A binder at this site has to cover a patch of hydrophobic side chains without stranding the polar groups mixed in among them. Burying leucine, isoleucine and valine is generally favorable, but carboxylates, amides and exposed backbone need new hydrogen-bond partners when they lose their water. The target is the restriction endonuclease type II NgoFVII C-terminal B3-like DNA-binding domain-containing protein of Vagococcus acidifermentans, possibly just one domain of it, and the binder is a 117-residue nanobody. Every structure and outcome here comes from computation, not measurement.

Target sequence: MCSFGVDIVNNPFDLLKKVNLEKGHGFKIQDADSYEHVVLPLYSSRTKKVEIRSGLNQWNASGRSRNMDEVYIPIPSWIHQKFKGFFKYSLLEEKSAKNSPPFEVELPNKNLMTCKVAQDNGKGLMSNPNKELGKWILRDVLNLKSGTIVTKDLLDEIGIDSVILTKINNDKYKLDFAKSGTYEKFYKDYR

Starting nanobody: QVQLQESGGGLVQPGGSLRLSCAASGSITSDDLVGWYRQAPGKQREPVAISLGGGYIWYAEPVKGRFTISRDNAQNKVYLQMNSLKPEDTAVYYCWLLRPDTQRASWGQGTQVTVSS

A model of the two together, with the target as the first chain:
């Protein structure tokens, strides 16, 4: 097994898939790629709102002192049920569930962030430490001052209300923003 | 509050290029989010390119690699360089600016881009 800075494919089918994606061949490997990604909402899928004390506003939750940059990206439970093994996390085996093992997430700016599946029943994608994701989303991407509530209206005004999380391997994922409505279409397509 | 005015639209052949400009009546600060939307006939207005904070620029999939957003805060201008234009890029293009601290957006009146032989 050769392992070095150049991507060496050990399986001919993996090479063909990689080459087709890189060269933009006439047929698309969209069906194969679709089972290797999930779409997550930046809002509560249950209420269709960014809740003022959870998710992107987790820093505003009561109960304990929190870093003002603490957030999570919601993971609707049906995703854990339909895409078993996408995360190293299982609802059925983890009633007193610990967080998932940490994994790396490549952000759109190519920086790496360590993340985990966390919160009750694995309902959140969080950074490790827990302030890094919020520092990036709230301060760097959205330019919001500390203490500003994110609303669904803001996301809709920007036109971006979802993220696409693509699994590269068991320890690495890529994250990118997606336009408003992308999660709802994903839910409708795969529920 | 901020008034936005687009210019640079027009008729262009497929494969051609256009550069859209947007002039703002007030200051564009480094904290402001700026972007371009488009609306084709019979379709909903959609985001095309958004200059977010931290130097992050989001592009819609159909325009990645062909369109480039840029901004000149000193001149209160936002630009969209559009290369390798396709007929499906035909739309009215709108400049957009959002003040993050107030979460209020301003929109331009739009400029028509038509890509046809």
């Amino acid at each position: 097994m050769c392992s070095f800075g150049v991507d060496i494919v050990n399986n001919p089918f993996d090479l063909l898939k990689k080459v087709n994606l890189e060269k933009g061949h006439g047929f698309k490997i969209q069906d194969a790629d679709s089972y290797e990604h999930v779409v997550l909402p930046l809002y509560s899928s249950r209420t269709k709102k960014v809740e003022i004390r959870s998710g992107l506003n987790q820093w505003n939750a009561s109960g304990r002192s929190r870093n003002m940059d603490e957030v999570y990206i919601p993971i609707p439970s049906w995703i854990h049920q339909k895409f078993k093994g996408f995360f190293k996390y299982s609802l059925l085996e983890e009633k007193s569930a610990k967080n998932s093992p940490p994994f790396e997430v490549e952000l759109p700016n190519k920086n790496l962030m360590t993340c985990k599946v966390a919160q009750d029943n694995g309902k959140g994608l969080m950074s490790n430490p827990n302030k890094e994701l919020g520092k990036w989303i709230l301060r760097d991407v959205l330019n919001l001052k500390s203490g500003t509530i994110v609303t669904k209206d803001l996301l809709d005004e920007i036109g971006i209300d979802s993220v696409i999380l693509t699994k590269i391997n068991n320890d690495k994922y890529k994250l990118d923003f997606a336009k408003s409505g992308t999660y709802e279409k994903f839910y409708k397509d795969y529920r | 509050q901020v008034q936005l005015q687009e210019s640079g639209g027009g008729l262009v052949q497929p494969g051609g290029s256009l550069r859209l400009s947007c002039a703002a009546s007030g200051s564009i600060t480094s904290d402001d989010l700026v972007g371009w939307y488009r609306q084709a006939p019979g379709k909903q207005r959609e985001p095309v390119a958004i200059s977010l904070g931290g130097g992050y620029i989001w592009y819609a999939e159909p325009v990645k690699g062909r369109f480039t957003i840029s901004r000149d805060n000193a001149q209160n201008k936002v630009y969209l360089q559009m290369n390798s234009l396709k007929p499906e890029d035909t739309a009215v293009y709108y400049c957009w600016l959002l003040r993050p601290d107030t979460q209020r957006a301003s929109w331009g009146q739009g400029t028509q881009v038509t890509v046809s032989s």

Numbering runs sequentially along each chain and follows no antibody scheme. In the starting model, binder L33, I50, L52 and W96 lie against target V141, I158 and I160, while binder Y56 and W58 flank target F177. The CDR2 backbone hydrogen bonds to target D140 and V141, and CDR3 reaches target N143, I149 and L154. Each round mutates the template, meaning the best design so far, and is judged against it.

Round 1 makes Y56M in CDR2, which ranks far worse. The tyrosine rests against target P108 and F177 and hydrogen bonds to target D176. Methionine offers neither a flat ring nor a hydroxyl, which may be the trouble, but the variant has no reliable pose to inspect.

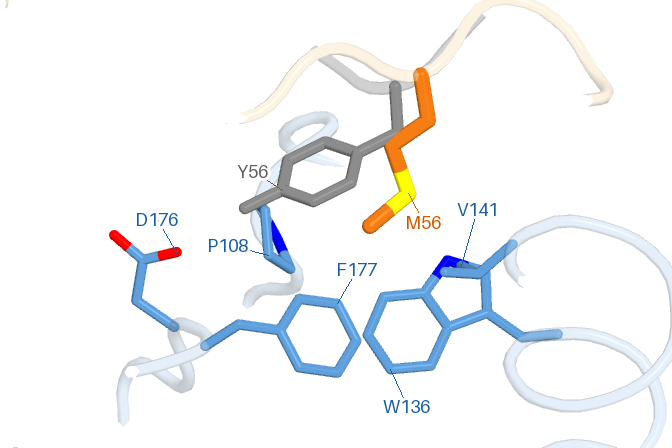
Y56M is laid onto the template's pose near target P108, D176 and F177, with the old side chain gray, the new one orange and target residues blue. Dashes in these pictures mark polar contacts in a single prediction; the text goes by what most predictions agree on, which may be fewer bonds.

Round 2, L33I in CDR1, is predicted to weaken binding greatly. Leucine contacts target I158, and its isomer leaves the nanobody without a trustworthy placement. The two are similarly hydrophobic, so shape probably matters: isoleucine branches right beside the backbone.

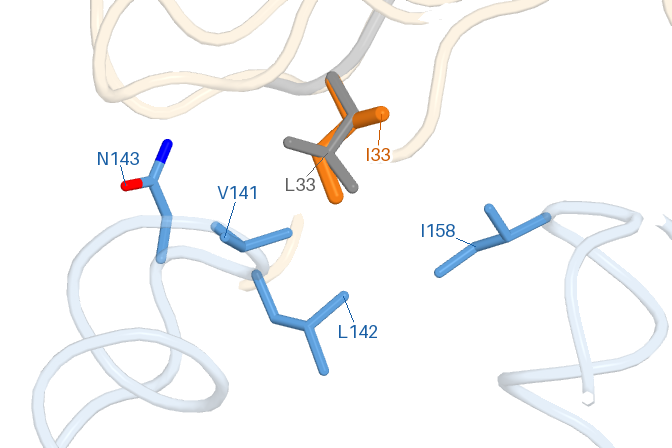
L33I is overlaid on the template's pose beside target L142 and I158.

Round 3 tries I50Y in CDR2, and it ranks much worse. Isoleucine sits against target I158 and I160, an aliphatic side chain on an aliphatic surface. A larger ring with a polar tip may not fit there, though the model is too uncertain to show it.

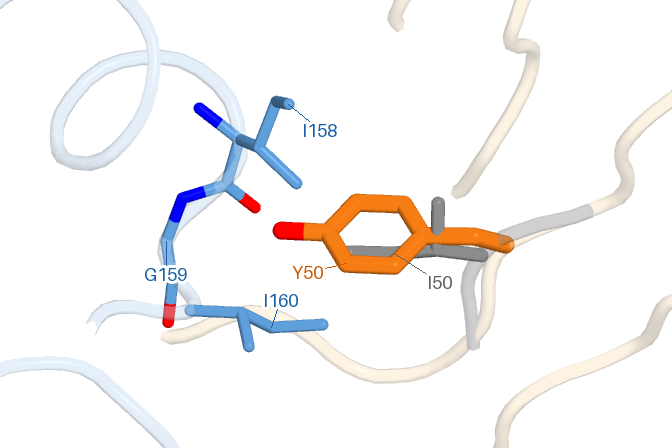
I50Y appears on the template's pose with target I158, G159 and I160.

In round 4, the CDR3 mutation P100R is predicted to be very harmful. Proline leans on target N143, whereas the arginine variant yields no dependable complex. Because proline restricts its own backbone, replacing it may loosen the loop as well as disturb that contact.

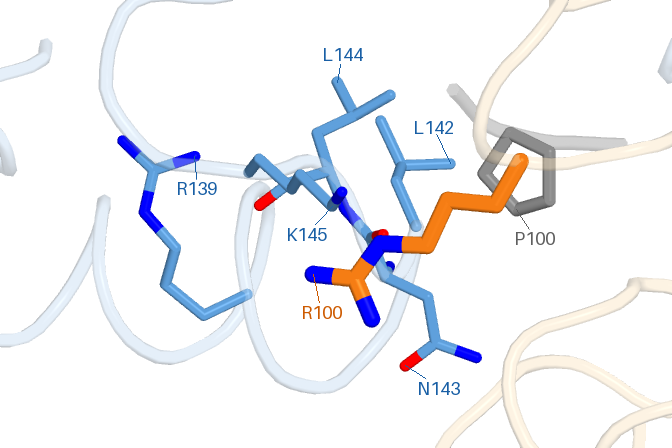
P100R is set onto the template's pose near target R139, N143 and K145.

Round 5 brings G53L to CDR2 and ranks far worse. Glycine forms a backbone-to-backbone hydrogen bond with target V141; leucine gives this up and lies against target N143. The pose shifts, breaking the hydrogen bonds from binder D31 to target N143 and from binder Y37 to the target E157 backbone, and separating binder L33 from target I158. The new contact seems poor compensation.

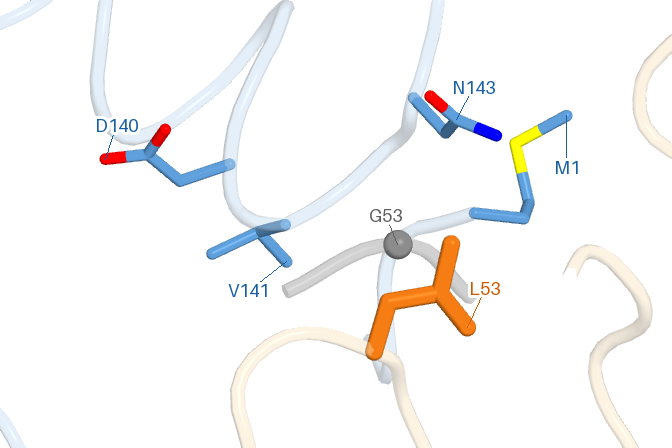
G53L is shown with target D140, V141 and N143.

Round 6, Q103Y in CDR3, is predicted to weaken binding sharply. Glutamine hydrogen bonds to the backbone of target I149 while resting on target L154. A rigid ring may be unable to do both jobs, and the variant cannot be placed with confidence.

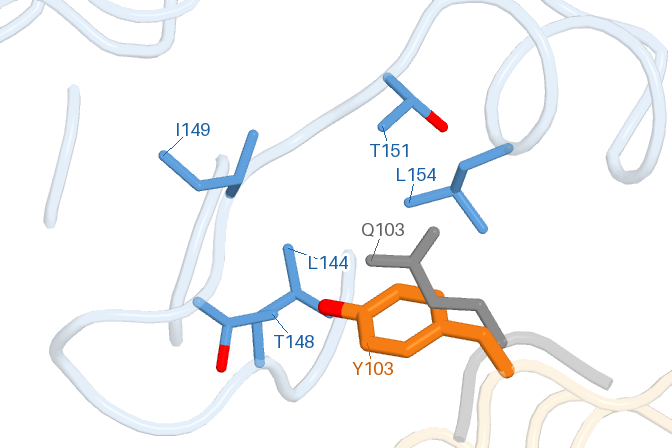
Q103Y is superimposed on the template's pose by target I149 and L154.

Round 7 makes L33N, which ranks much worse. Asparagine branches where leucine does, but would present a polar amide to the hydrocarbon of target I158. No credible pose emerges, so this mismatch remains an inference.

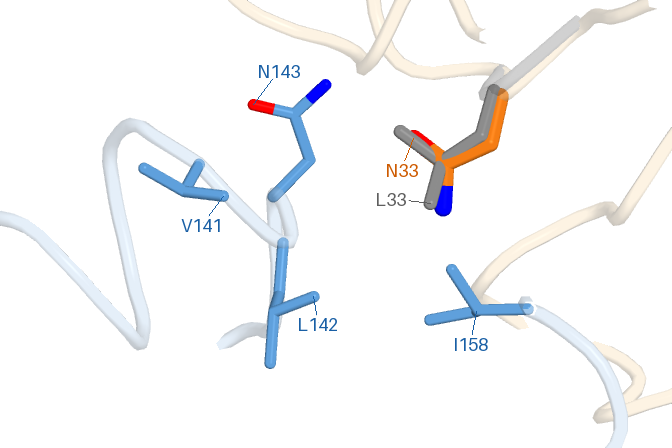
L33N is laid onto the template's pose near target L142, N143 and I158.

In round 8, Y56F is predicted to be strongly harmful. Phenylalanine retains the ring that meets target P108 and F177 and lacks only the hydroxyl that bonds to target D176, yet the binding geometry becomes uncertain. The hydroxyl therefore appears important in this template.

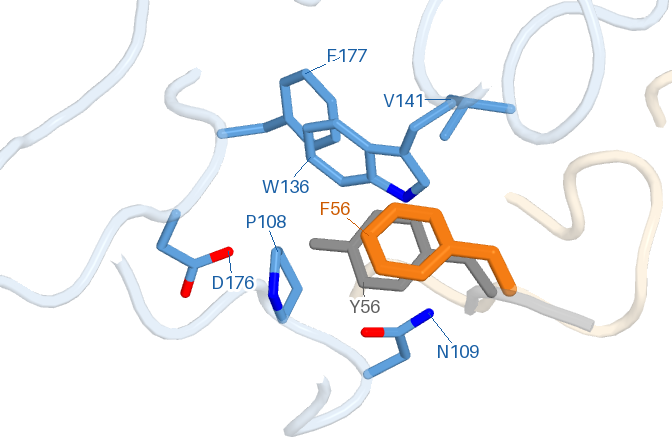
Y56F sits on the template's pose among target P108, D176 and F177.

Y56P, in round 9, ranks far worse. Proline supplies neither the aromatic face for target F177 nor the donor for target D176, and it may distort the CDR2 backbone. Its own contacts cannot be assigned reliably.

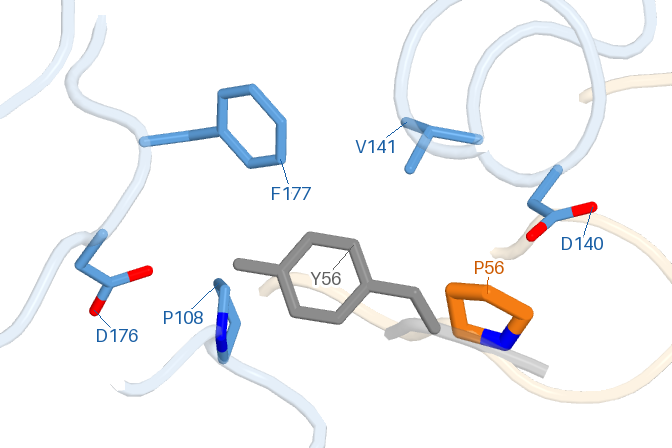
Y56P is overlaid on the template's pose with target P108, D176 and F177.

Round 10 tests Y56T, which is predicted to weaken binding severely and again leaves the pose in doubt. Threonine has a hydroxyl, but on a side chain probably too short to reach target D176. Together, the substitutions suggest a need for a hydroxyl held at the far end of a ring.

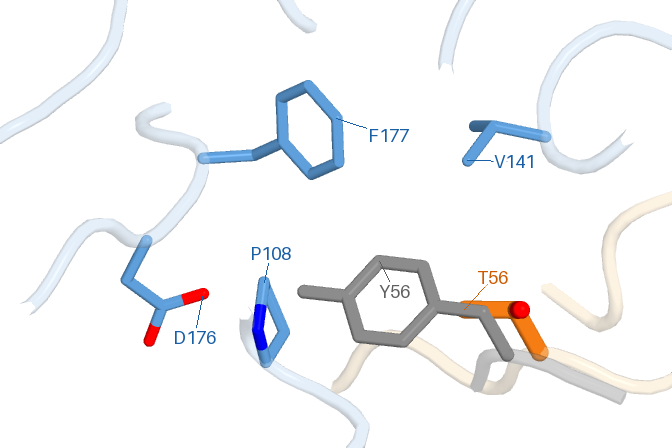
Y56T is drawn on the template's pose beside target P108, D176 and F177.

Round 11, L33V, ranks much worse. Valine branches early like isoleucine and may fall short of target I158, although no convincing pose is available to check. The starting design is still the template.

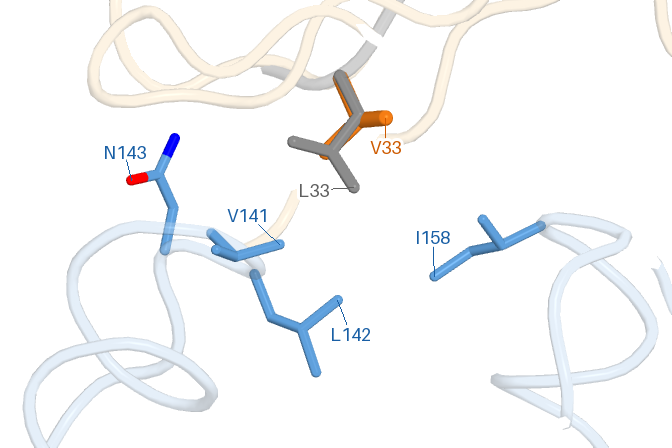
L33V is placed on the template's pose near target V141, L142 and I158.

Round 12 makes A105S in CDR3, which is predicted to strengthen binding. Alanine only grazes target E157, while serine lies against it and donates a hydrogen bond. A small hydroxyl suits a glutamate, and likely helps by supplying a partner with little added bulk. A105S joins the template.

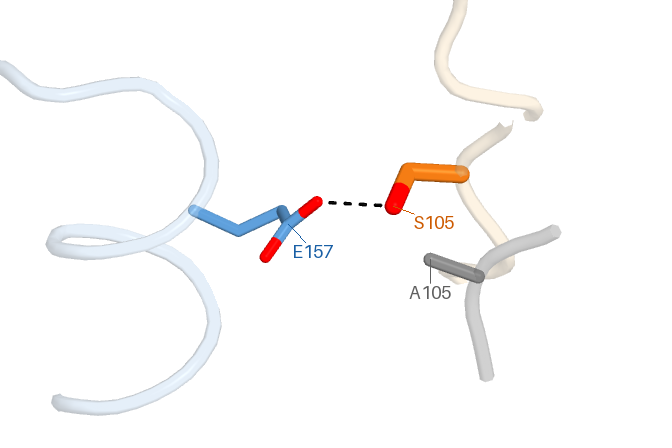
A105S is shown beside target E157.

In round 13, L33Y ranks worse. In the current template, leucine just brushes target V141, L142, N143 and I158. Tyrosine presses on target L142 and I158 and hydrogen bonds to the backbone of the former, but the nanobody shifts. Binder L98 gains contact with target E157, and binder D31 bonds to target N143 through its side chain instead of its backbone. Meanwhile binder I50 leaves target I160, and binder G53 loses its backbone bond to target V141. These losses plausibly outweigh the gains, and leucine stays.

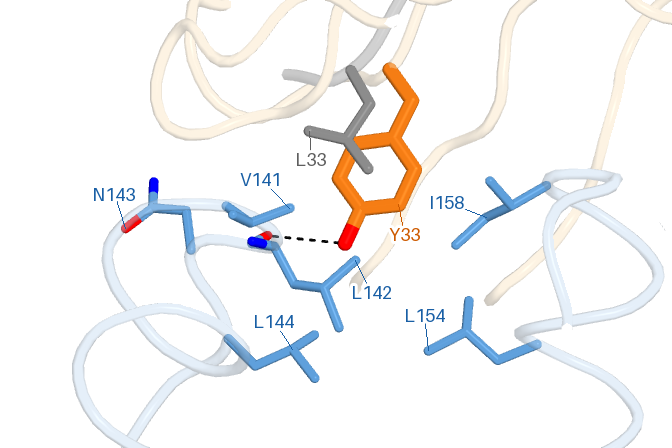
L33Y appears with target V141, L142, N143 and I158.

Round 14, G53K, is predicted to be very harmful. Lysine touches target D140 and N143 and hydrogen bonds to the latter, but the backbone bonds from binder positions 53 and 54 to target V141 and D140 both disappear. As with leucine, a side chain here seems to prevent the close backbone approach that glycine allows.

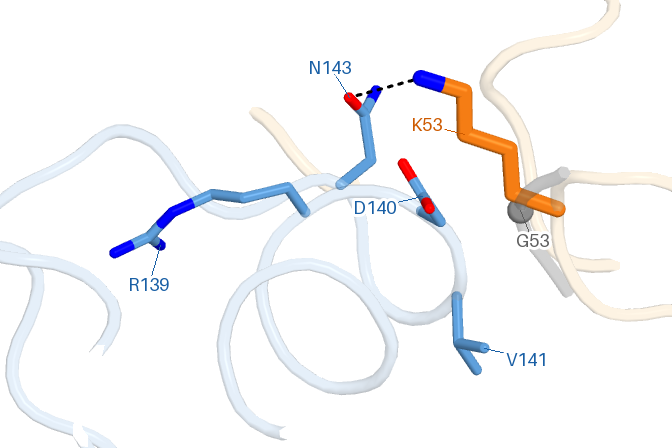
G53K is shown near target D140, V141 and N143.

Round 15 puts L52F into CDR2, and it ranks better. Leucine contacts target V141, whereas phenylalanine also reaches target L142 and I158. The broader ring probably covers this hydrophobic patch more completely, with no polar group to bury. The template now carries L52F/A105S.

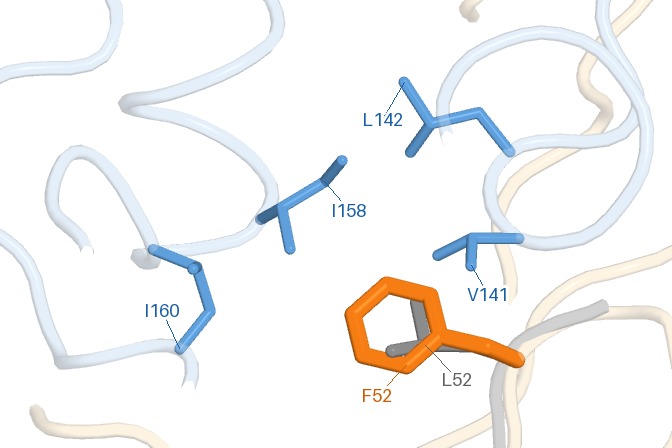
L52F is drawn among target V141, L142, I158 and I160.

In round 16, the CDR1 mutation D31I is predicted to be helpful. The backbone hydrogen bond to target N143 survives, and isoleucine adds side-chain packing against the same residue. The benefit may come from that packing, from removing a charge that is costly to dehydrate, or from both. D31I is carried forward.

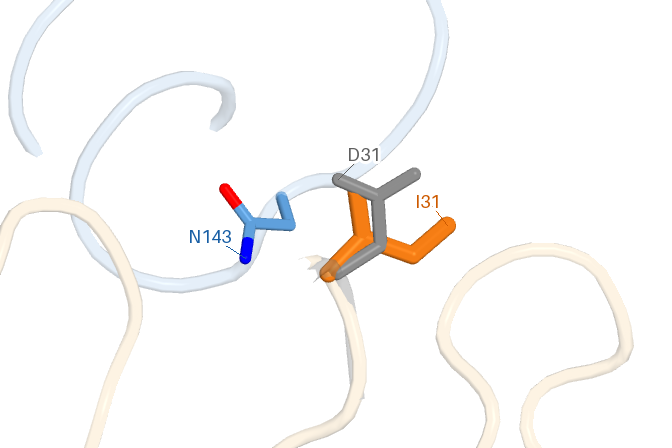
D31I is shown next to target N143.

Round 17 tries G54H in CDR2, which is predicted to be harmless, ranking about the same. Glycine pairs its backbone with that of target D140; histidine instead bonds to that backbone through its side chain and rests against the residue. Elsewhere, binder W96 loses a hydrogen bond to target E157. The changes may cancel, and the template keeps glycine.

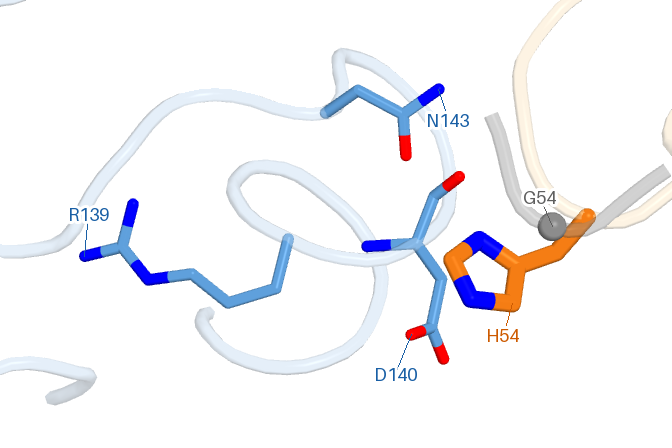
G54H appears with target R139, D140 and N143.

The best design is D31I/L52F/A105S, which ranks far better than the start and has a confidently predicted interface.

Its sequence is: QVQLQESGGGLVQPGGSLRLSCAASGSITSIDLVGWYRQAPGKQREPVAISFGGGYIWYAEPVKGRFTISRDNAQNKVYLQMNSLKPEDTAVYYCWLLRPDTQRSSWGQGTQVTVSS

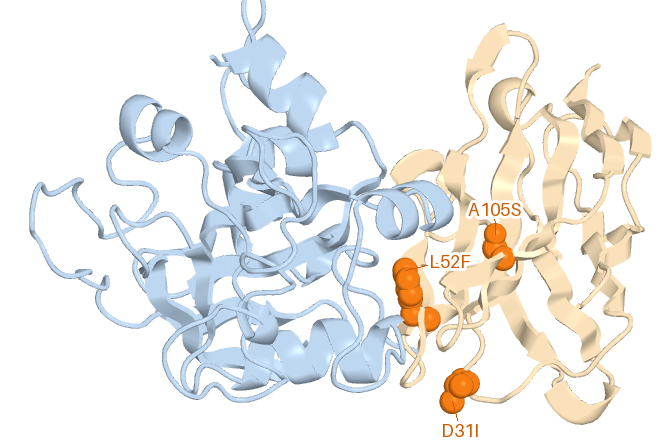
The whole final complex shows the target in pale blue and the binder in pale orange, with the D31I/L52F/A105S side chains as orange spheres.

The predictions favor a binder that covers target V141, L142, I158 and I160 with closely fitting hydrophobic side chains: phenylalanine at 52, leucine at 33, isoleucine at 50 and tryptophan at 96. Binder Y56 and W58 supply aromatic faces around target F177. Tyrosine outranks every replacement tried at 56, although its bond to target D176 is absent from the final model and so may not be the whole explanation.

Around this core, the predictions favor partners for the target's polar groups. Target E157 accepts hydrogen bonds from binder S105, W96 and W107, of which only the serine is tested by mutation. Target N143 is packed by binder I31 and P100, and exposed target backbone is met by binder Y37, G53, G54, W58 and Q103. Position 53 appears to need glycine, while 54 tolerates histidine. The changes to avoid are side chains at 53, reshaping the leucine at 33, replacing the tyrosine at 56, tyrosine at 50 or 103, and arginine at 100. Added contacts are favored here when they leave the existing backbone hydrogen bonds intact.